# Mutations in an antibody Fv modelled against ubiquitin-like protein 3

The starting design is an antibody Fv that sits against ubiquitin-like protein 3 with loops from both its heavy and light chains. All structures and outcomes here are computed rather than measured, and each effect comes from comparing predicted interfaces.

Target: MSSNVPADMINLRLILVSGKTKEFLFSPNDSASDIAKHVYDNWPMDWEEEQVSSPNILRLIYQGRFLHGNVTLGALKLPFGKTTVMHLVARETLPEPNSQGQRNREKTGESNCCVIL

Starting design: VH: DVQLQESGPSLVKPSQTLSLTCSVTGDISDILLWSWIRKFPGNRLEYMGYVIIDGETKYNPSLKSRISITRDTSKNQYYLDLNSVTTEDTATYYCANTIYGYWGQGTLVTVSA VL: DIVLTQSPATLSVTPGNSVSLSCRASQSISSSAHWYQQKSHESPRLLIKYASELESGIPSRFSGSGSGTDFTLSINSVETEDFGMYFCQQNRGRPWTFGGGTKLEIK

Predicted complex (target, then binder):
């Protein structure tokens, strides 16, 4: 385990709903989908209870907003050489972008919010 | 810097719905979920459930048919509704985020006729 | 449900002495045990997460150890401010559960 983050890389600390964490290094060219795939393929051993059936249901949350799959870390202007916190959750579907507005008090559990928010 | 405050009635009659509000202030940009936890007389704690920032919930199965946790993002408020209460629901209720260790002050709710 | 059994139920100690509090899980929770302190008229305060990670701002006289089913919270040189209830909590399996608590009181 290294305390240094390479100056040309972005260190993500991913936090699960359970509070478990793991850090991964990515480049600014990596998209949210790339990150989900990489984490799925390199699933930490101590996350076994949270294991998912495919990378397609993994979603990243940054500052309270779901990231669209094609958003890159560079587009978020994250600092190089530093650790950025994001959450990783499982969602079987993404909600469609809502052209009519959105109500957060809808029935929960199955309904997913818009990609951003 | 994150602060939580529970509010709601301190006395509820049996068979009614207990409704509580958690008001949150401070920098919550990294907070994924908000929980309700209650402490019974005799110091037993029960994790009631939580709501995630997109509205998804997970409830303790012992409460599943009676509990609802919701949020209002425009007000940074989180709500607990517990239906059909009995005297056994008398407890101090907390809103919390246990991952980061944030807890409200707690509010005692007594269920009695 | 994963049951957390704390012992002893009450622990009397003279300030300056050291103590250990036990939490045992009904099945393995790996390292997903967390420790809280709750003093009278206060909200729970997170002390230790993931068995041994000291929470920021918590005095170093607190420490945690264990994995699997057996976990220990240790307090070296107990201070008068340490008296109160101590709870362990697991988030390995849903529903997330708390132990029954240990009351730490002055001898």
């Amino acid at each position: 385990m290294s305390s240094n983050v390479p100056a040309d890389m972005i260190n993500l600390r991913l936090i699960l709903v359970s509070g478990k964490t793991k850090e991964f290094l990515f480049s600014p060219n990596d998209s949210a989908s790339d990150i989900a795939k990489h984490v799925y393929d390199n699933w930490p051993m101590d996350w076994e209870e949270e294991q998912v059936s495919s990378p397609n249901i993994l979603r990243l949350i940054y500052q309270g907003r779901f990231l669209h799959g094609n958003v890159t870390l560079g587009a978020l202007k994250l600092p190089f050489g530093k650790t950025t916190v994001m959450h990783l959750v499982a969602r079987e579907t993404l909600p469609e972008p809502n052209s009519q507005g959105q109500r957060n008090r809808e029935k929960t559990g199955e309904s997913n919010c818009c990609v951003i928010l | 810097d994150v602060q939580l405050q529970e509010s709601g009635p301190s006395l509820v009659k049996p068979s009614q719905t207990l409704s509580l509000t958690c008001s949150v202030t401070g920098d919550i940009s990294d907070i994924l979920l908000w929980s309700w936890i209650r402490k019974f007389p005799g110091n037993r704690l029960e994790y009631m459930g939580y709501v995630i920032i997109d509205g998804e919930t997970k409830y303790n199965p012992s409460l599943k048919s009676r509990i609802s946790i919701t949020r209002d993002t425009s007000k940074n408020q989180y709500y607990l509704d517990l239906n059909s209460v009995t005297t056994e629901d008398t407890a101090t209720y907390y809103c919390a985020n246990t991952i980061y260790g944030y807890w409200g002050q707690g509010t005692l709710v007594t269920v009695s006729a | 449900d994963i049951v957390l059994t704390q012992s002893p139920a009450t622990l009397s100690v003279t300030p300056g002495n050291s103590v250990s509090l036990s939490c045992r899980a009904s099945q393995s929770i790996s390292s997903s045990a967390h420790w809280y302190q709750q003093k009278s008229h206060e909200s729970p305060r997170l002390l230790i997460k993931y068995a041994s990670e000291l929470e920021s701002g918590i005095p170093s006289r607190f420490s945690g150890s264990g994995s699997g089913t057996d976990f220990t919270l240790s307090i070296n040189s107990v201070e008068t401010e340490d008296f109160g209830m101590y709870f362990c909590q697991q988030n390995r399996g849903r529903p997330w559960t708390f132990g029954g608590g240990t009351k730490l009181e002055i001898k």

Binder residues carry the prefix H: (heavy) or L: (light), and target residues carry none. Numbering is sequential along each chain and follows no antibody scheme.

H:Leu32, H:Tyr50 and L:Trp96 gather around Val17, while L:Tyr50 and L:Asn91 hydrogen-bond to the backbone of the Ser18 to Lys20 stretch. Salt bridges join H:Asp54 and H:Glu56 to Arg91, and L:Arg92 to Glu49. Each candidate is built on, and compared with, the template: the best design so far, initially the starting one.

## H:Gly55Leu

H:Gly55, in CDR-H2, has no consistent contact with the target. Computed against the template, leucine here is negative for binding. The candidate cannot be placed reliably, and no lost contact explains this; the loop may need glycine's backbone freedom.

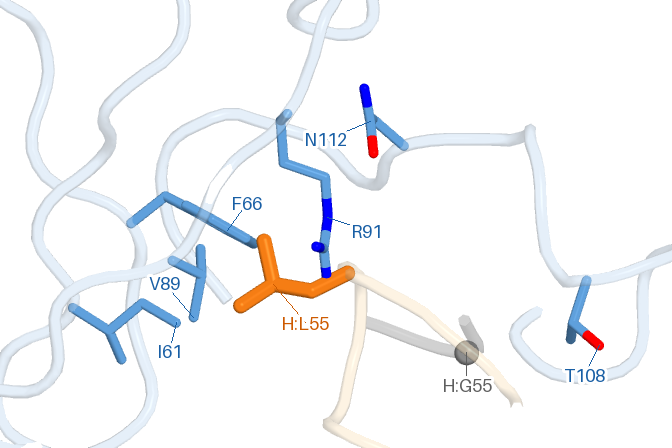
H:Gly55Leu overlaid on the template pose, with the old residue gray, the new one orange, and target residues including Phe66 and Arg91 blue. In every panel, a dashed line is a polar contact in that particular model; some don't hold up in repeat predictions, and the text doesn't count them.

## H:Asp54Ile/H:Ile99Ser

H:Asp54 in CDR-H2 lies against Phe66 and pairs with Arg91, while H:Ile99 in CDR-H3 touches Gly19. Predicted binding after both mutations is worse than the template's. No dependable pose emerges, and the cost could come from the lost charge, the lost packing or both.

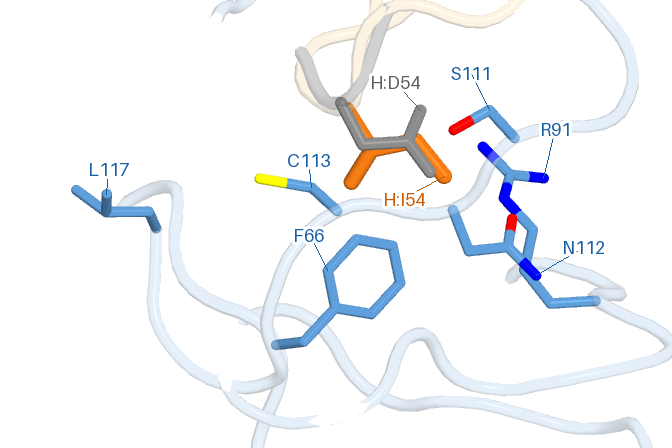
H:Asp54Ile overlaid on the template pose, near Phe66 and Arg91.

## H:Tyr100Asn/L:Ser32Met

H:Tyr100 in CDR-H3 only grazes Ile15 and His87, as L:Ser32 in CDR-L1 does Lys20. If asparagine and methionine are introduced, the predicted verdict for binding is impairment. The pose is uncertain, and such faint contacts do not show which mutation is responsible.

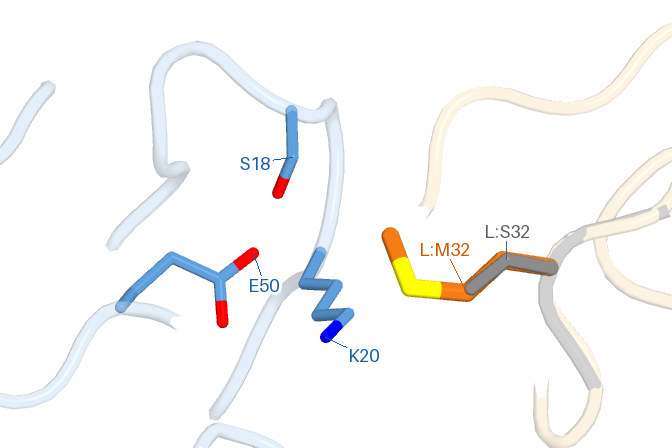
L:Ser32Met overlaid on the template pose, near Ser18, Lys20 and Glu50.

## H:Glu56Thr

H:Glu56, in CDR-H2, rests against Arg91 and forms a salt bridge with it. With threonine, the binder is predicted to bind less tightly. Its placement is unresolved, but a short, neutral side chain presumably cannot replace the charge pair.

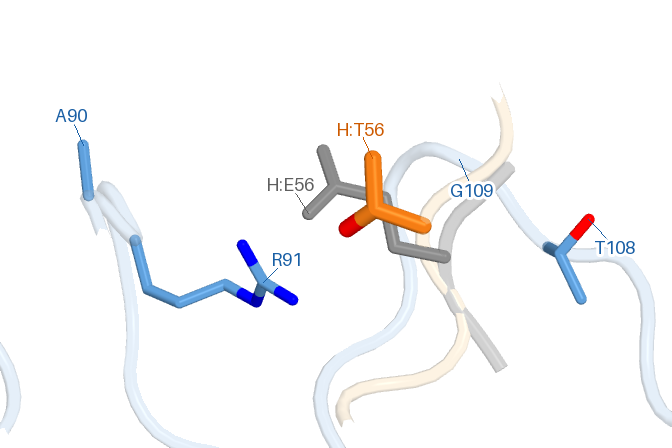
H:Glu56Thr overlaid on the template pose, near Ala90 and Arg91.

## H:Ile53Leu/H:Glu56Ser

These CDR-H2 mutations alter H:Ile53, which contacts Ile61 and Gly64, and the glutamate paired with Arg91. The computed outcome is negative for binding, with no reliable pose. Losing the salt bridge would fit the threonine result, although leucine's different branching may contribute.

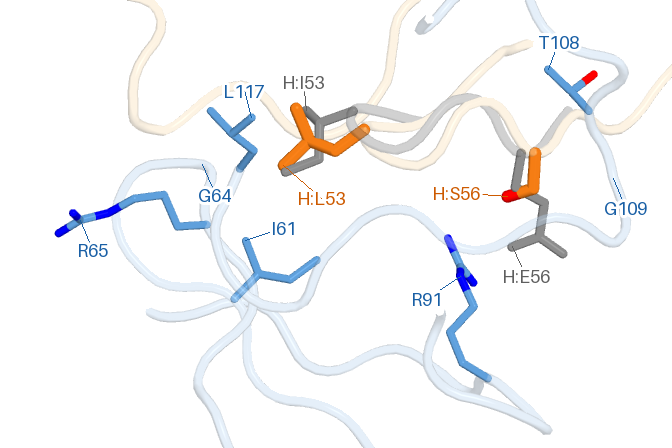
H:Ile53Leu/H:Glu56Ser overlaid on the template pose, near Ile61, Gly64 and Arg91.

## H:Ser29Arg/H:Asp54Asn

H:Ser29 in CDR-H1 shares a backbone-to-backbone hydrogen bond with Gly64, and H:Asp54 engages Phe66 and Arg91. Predicted binding after these mutations is better than the template's, and both are carried forward.

The pose shifts: H:Arg29 lies against Gly64, while H:Asn54 hydrogen-bonds to the Glu92 backbone and touches Thr93. H:Leu33 and H:Ile52 reach Val17, H:Ile53 leaves Ile61 and Gly64 for Thr93, and H:Leu32 loses Val89. The gain may come from this reseating, and neither mutation can be credited alone.

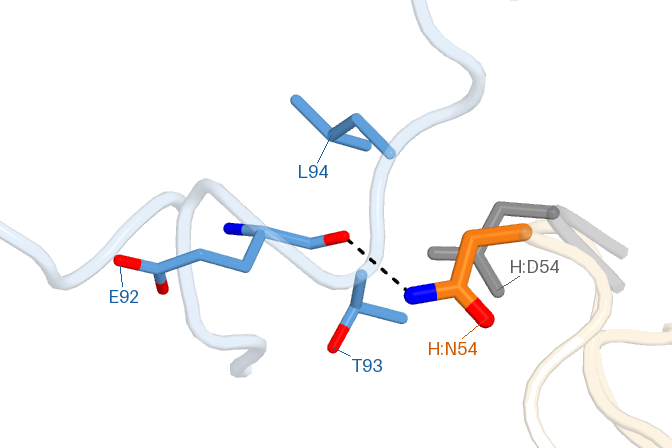
H:Asp54Asn near Glu92, Thr93 and Leu94, with the earlier binder overlaid on the new pose.

## L:Asn91Asp/L:Arg92Thr

In CDR-L3, L:Asn91 hydrogen-bonds to the Ser18 backbone. L:Arg92 now touches Asp46 and bonds through its backbone to Lys20, whose positive charge lies near its own. If both are mutated, the predicted verdict is severe impairment of binding. No pose is well defined. Aspartate's side chain cannot donate a hydrogen bond, which may matter, but its effect is not isolated.

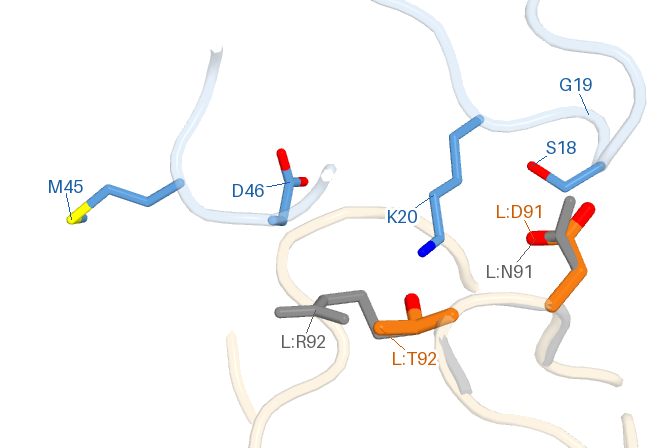
L:Asn91Asp/L:Arg92Thr overlaid on the template pose, near Ser18, Lys20 and Asp46.

## H:Asn54Met

H:Asn54 meets a helical stretch of the target at Thr93 and the Glu92 backbone. With methionine, the binder is expected to bind far less tightly. The candidate has no trustworthy placement, and the result suggests that the amide's hydrogen bond is an anchor that nonpolar bulk cannot replace.

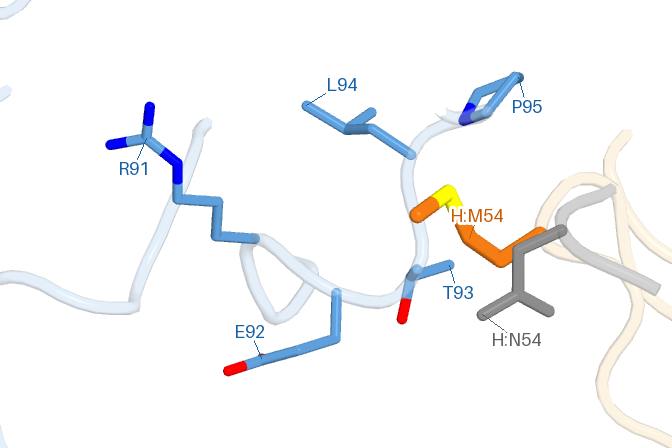
H:Asn54Met overlaid on the template pose, near Glu92, Thr93 and Pro95.

## L:Tyr50Phe

L:Tyr50, in CDR-L2, hydrogen-bonds to the Gly19 backbone and leans on Thr21, both in a target strand. Computed against the template, phenylalanine is strongly negative for binding. The pose becomes uncertain. Only the hydroxyl is removed, so its hydrogen bond is the likely loss.

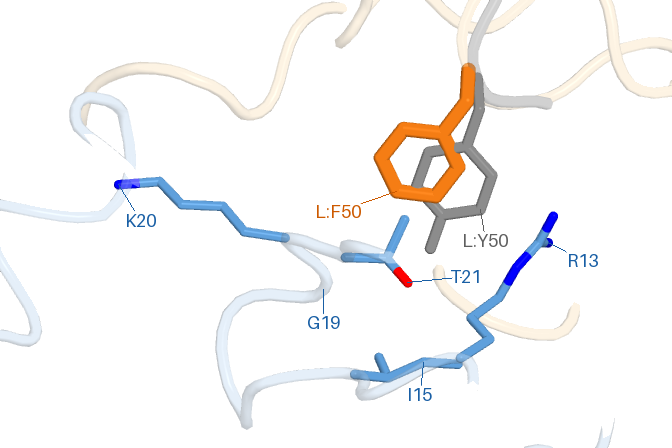
L:Tyr50Phe overlaid on the template pose, near Gly19, Lys20 and Thr21.

## H:Leu32Val

H:Leu32, in CDR-H1, packs against Val17 and His87. Predicted binding after mutation to valine is far worse than the template's. No reliable pose results; valine is also hydrophobic, but probably too short to cover this patch.

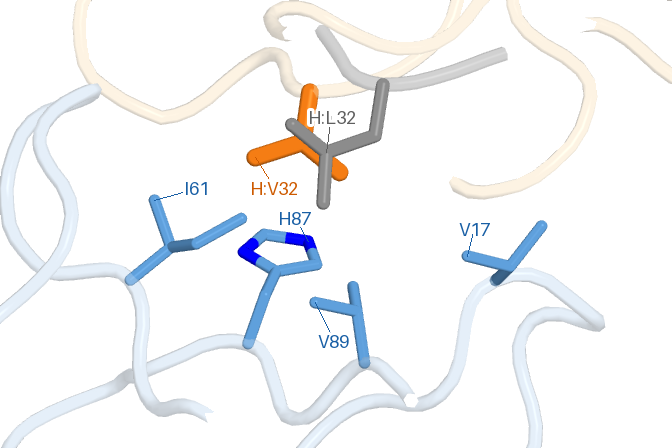
H:Leu32Val with Val17, Ile61, His87 and Val89.

## H:Leu32Phe/H:Asn54Asp

This candidate enlarges the side chain on Val17 and His87 and restores aspartate where H:Asn54 meets Glu92 and Thr93. If both mutations are introduced, the predicted verdict for binding is impairment.

In a shifted pose, H:Phe32 adds Ile61 and Val89 to its contacts, H:Asp54 returns to Phe66 and Arg91, and H:Tyr50 replaces H:Ile52 on Val17. H:Arg29 loses Gly64, and H:Ile53 loses Thr93. Aspartate may pull the binder back toward its starting arrangement, though the two effects are not separated.

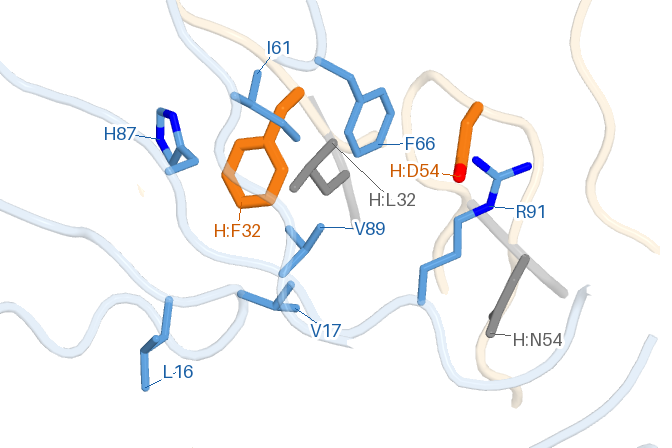
H:Leu32Phe/H:Asn54Asp with Val17, Phe66, His87 and Arg91.

## H:Tyr100Arg

In the template, H:Tyr100 rests against His87 and hydrogen-bonds to it. With arginine, the binder is predicted to bind far less tightly. Its position is unresolved; a flexible, charged side chain is probably a poor substitute for a hydroxyl-bearing ring beside this histidine.

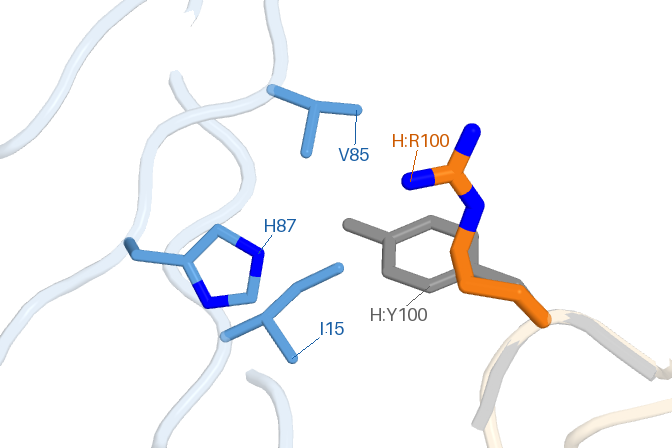
H:Tyr100Arg overlaid on the template pose, near Ile15, Val85 and His87.

## H:Ile52Val/H:Tyr100Phe

These mutations shorten H:Ile52, a CDR-H2 contact for Val17, and remove the H:Tyr100 hydroxyl beside His87. The computed outcome is strongly negative for binding, and no dependable pose remains. Reduced packing, a missing hydrogen bond or both could account for it.

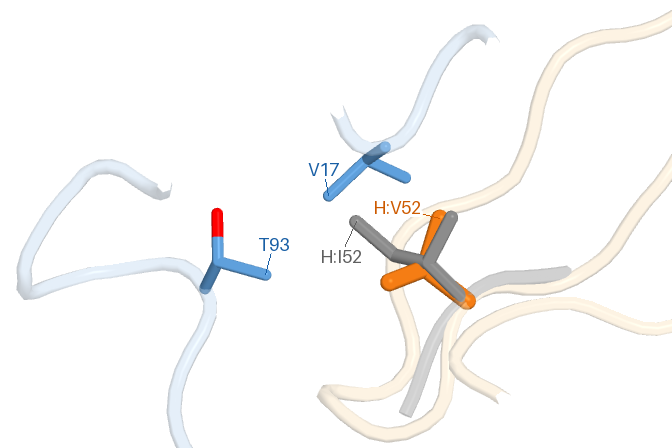
H:Ile52Val overlaid on the template pose, near Val17 and Thr93.

## L:Trp96Glu

L:Trp96, in CDR-L3, lies against Ser18. Predicted binding after mutation to glutamate is far worse than the template's. The candidate cannot be placed with confidence. Replacing the broad ring probably leaves a gap and puts an unpaired charge beside the target loop.

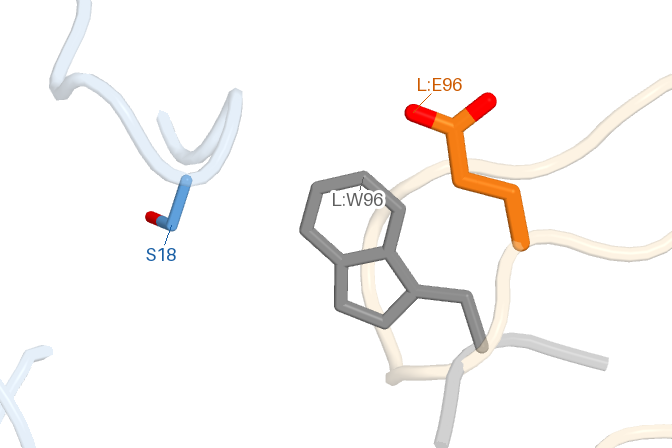
L:Trp96Glu with Ser18.

## L:Arg92Asn

L:Arg92 touches Asp46 and makes a backbone hydrogen bond to the like-charged Lys20. If asparagine is introduced, the predicted verdict for binding is improvement, and this candidate becomes the template.

L:Asn92 keeps the backbone bond, L:Ser30 takes up contact with Asp46, and H:Ile53 loses Thr93. Relief of charge repulsion is the likely benefit. Threonine also removed this charge, but the accompanying L:Asn91Asp or threonine's own branching may have outweighed any gain.

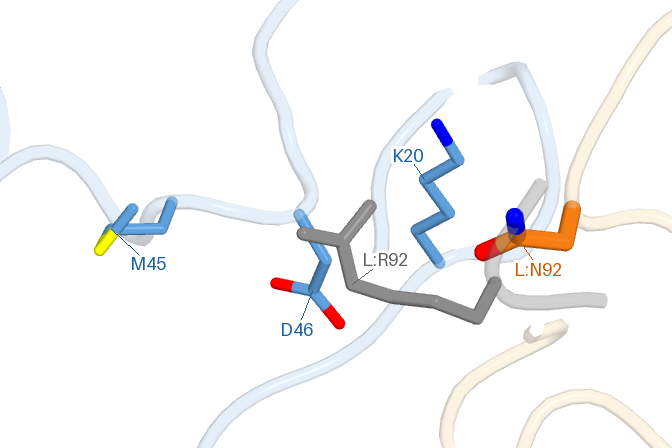
L:Arg92Asn with Lys20, Met45 and Asp46.

## L:Ser32Phe

L:Ser32 makes no persistent contact in the template. With phenylalanine, the binder is predicted to bind more tightly, and the mutation is kept. The ring packs against Lys20 and Asp46, apparently filling unused space. Methionine here was tried only with H:Tyr100Asn on an earlier template, so that result does not rule out a benefit from bulk.

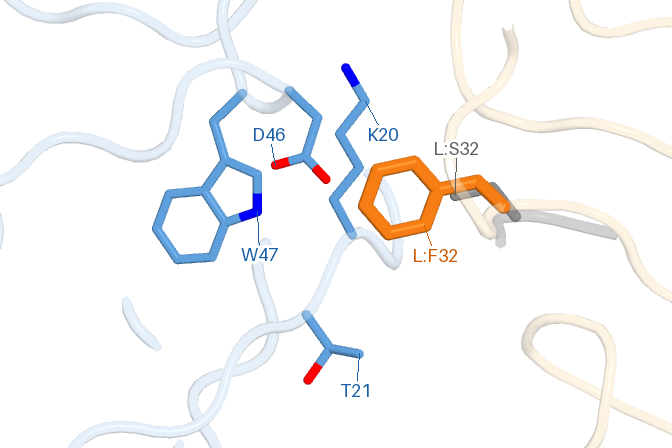
L:Ser32Phe with Lys20, Thr21, Asp46 and Trp47.

## H:Leu32Phe/L:Gly93Arg

H:Leu32 covers Val17 and His87, while L:Gly93 in CDR-L3 only brushes Glu49. Computed against the template, the pair is positive for binding, and both mutations are carried forward.

The pose shifts, with H:Phe32 retaining leucine's partners and L:Arg93 lying against Glu49. Either the larger ring or a positive charge near this acidic region could help. The result also suggests that phenylalanine is tolerated, pointing to aspartate as the liability in H:Leu32Phe/H:Asn54Asp.

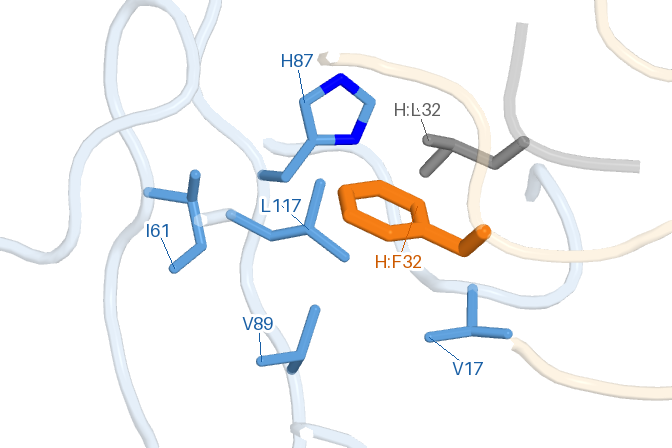
H:Leu32Phe with Val17, Ile61, His87 and Val89.

## H:Arg29Ser

H:Arg29 now hydrogen-bonds to the Gln63 backbone in a target loop. Predicted binding after reversion to serine is far worse than the template's, so arginine stays.

H:Ser29 regains its backbone bond with Gly64 and the pose moves. H:Tyr50 meets Val17, L:Asn91 packs against Ser18 and L:Asn92 gains a hydrogen bond to Lys20, but H:Asn54 loses Glu92 and Thr93, and H:Ile99 loses Ser18. Arginine therefore seems to support the pose in which H:Asn54 can engage.

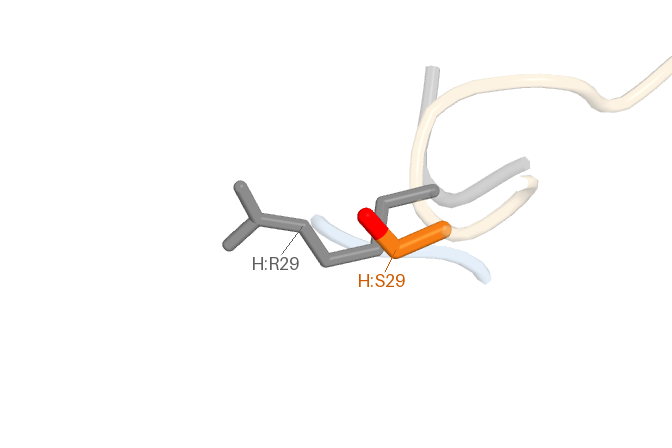
H:Arg29Ser with the earlier binder overlaid on the new pose and no target residue near enough to draw.

## The resulting design and what the target favors

The best design carries H:Ser29Arg/H:Leu32Phe/H:Asp54Asn/L:Ser32Phe/L:Arg92Asn/L:Gly93Arg. Its predicted binding is far better than the starting design's, and its interface is modelled with confidence.

Final design: VH: DVQLQESGPSLVKPSQTLSLTCSVTGDIRDIFLWSWIRKFPGNRLEYMGYVIINGETKYNPSLKSRISITRDTSKNQYYLDLNSVTTEDTATYYCANTIYGYWGQGTLVTVSA VL: DIVLTQSPATLSVTPGNSVSLSCRASQSISSFAHWYQQKSHESPRLLIKYASELESGIPSRFSGSGSGTDFTLSINSVETEDFGMYFCQQNNRRPWTFGGGTKLEIK

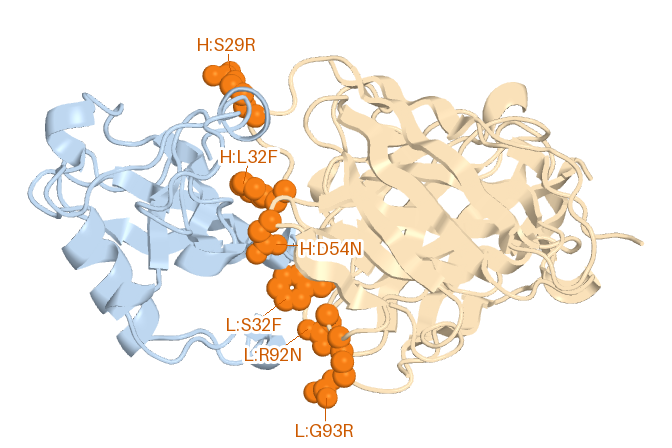
The whole final complex, with the target pale blue, the binder pale orange and side chains that differ from the start as orange spheres.

The predictions favor a binder that surrounds the target from Val17 to Thr21. Val17 takes sizeable hydrophobic side chains, supplied by H:Phe32, H:Leu33 and H:Ile52, while L:Trp96 and H:Ile99 cover Ser18. Hydrogen bonds complete this center: L:Tyr50 and L:Asn91 reach the Gly19 and Ser18 backbones, and H:Tyr100 reaches His87.

Beside Lys20, they favor an aromatic ring at L:32 and a neutral amide at L:92. Charged light-chain residues face opposite charges, with L:Arg93 against Glu49 and salt bridges from L:Arg94 to Glu49 and L:Glu53 to Arg13, although none of these is tested alone. On the heavy-chain side, arginine at H:29 and asparagine at H:54 bond to the Gln63 and Glu92 backbones and appear to set the pose together.

The predictions argue against shortening H:32, removing the L:Tyr50 hydroxyl, placing a nonpolar side chain at H:54 or returning H:29 to serine. They also disfavor the charged replacements tried for H:Tyr100 and L:Trp96, a positive charge beside Lys20 and, at least in the starting pose, leucine at H:55 or loss of the acid at H:56.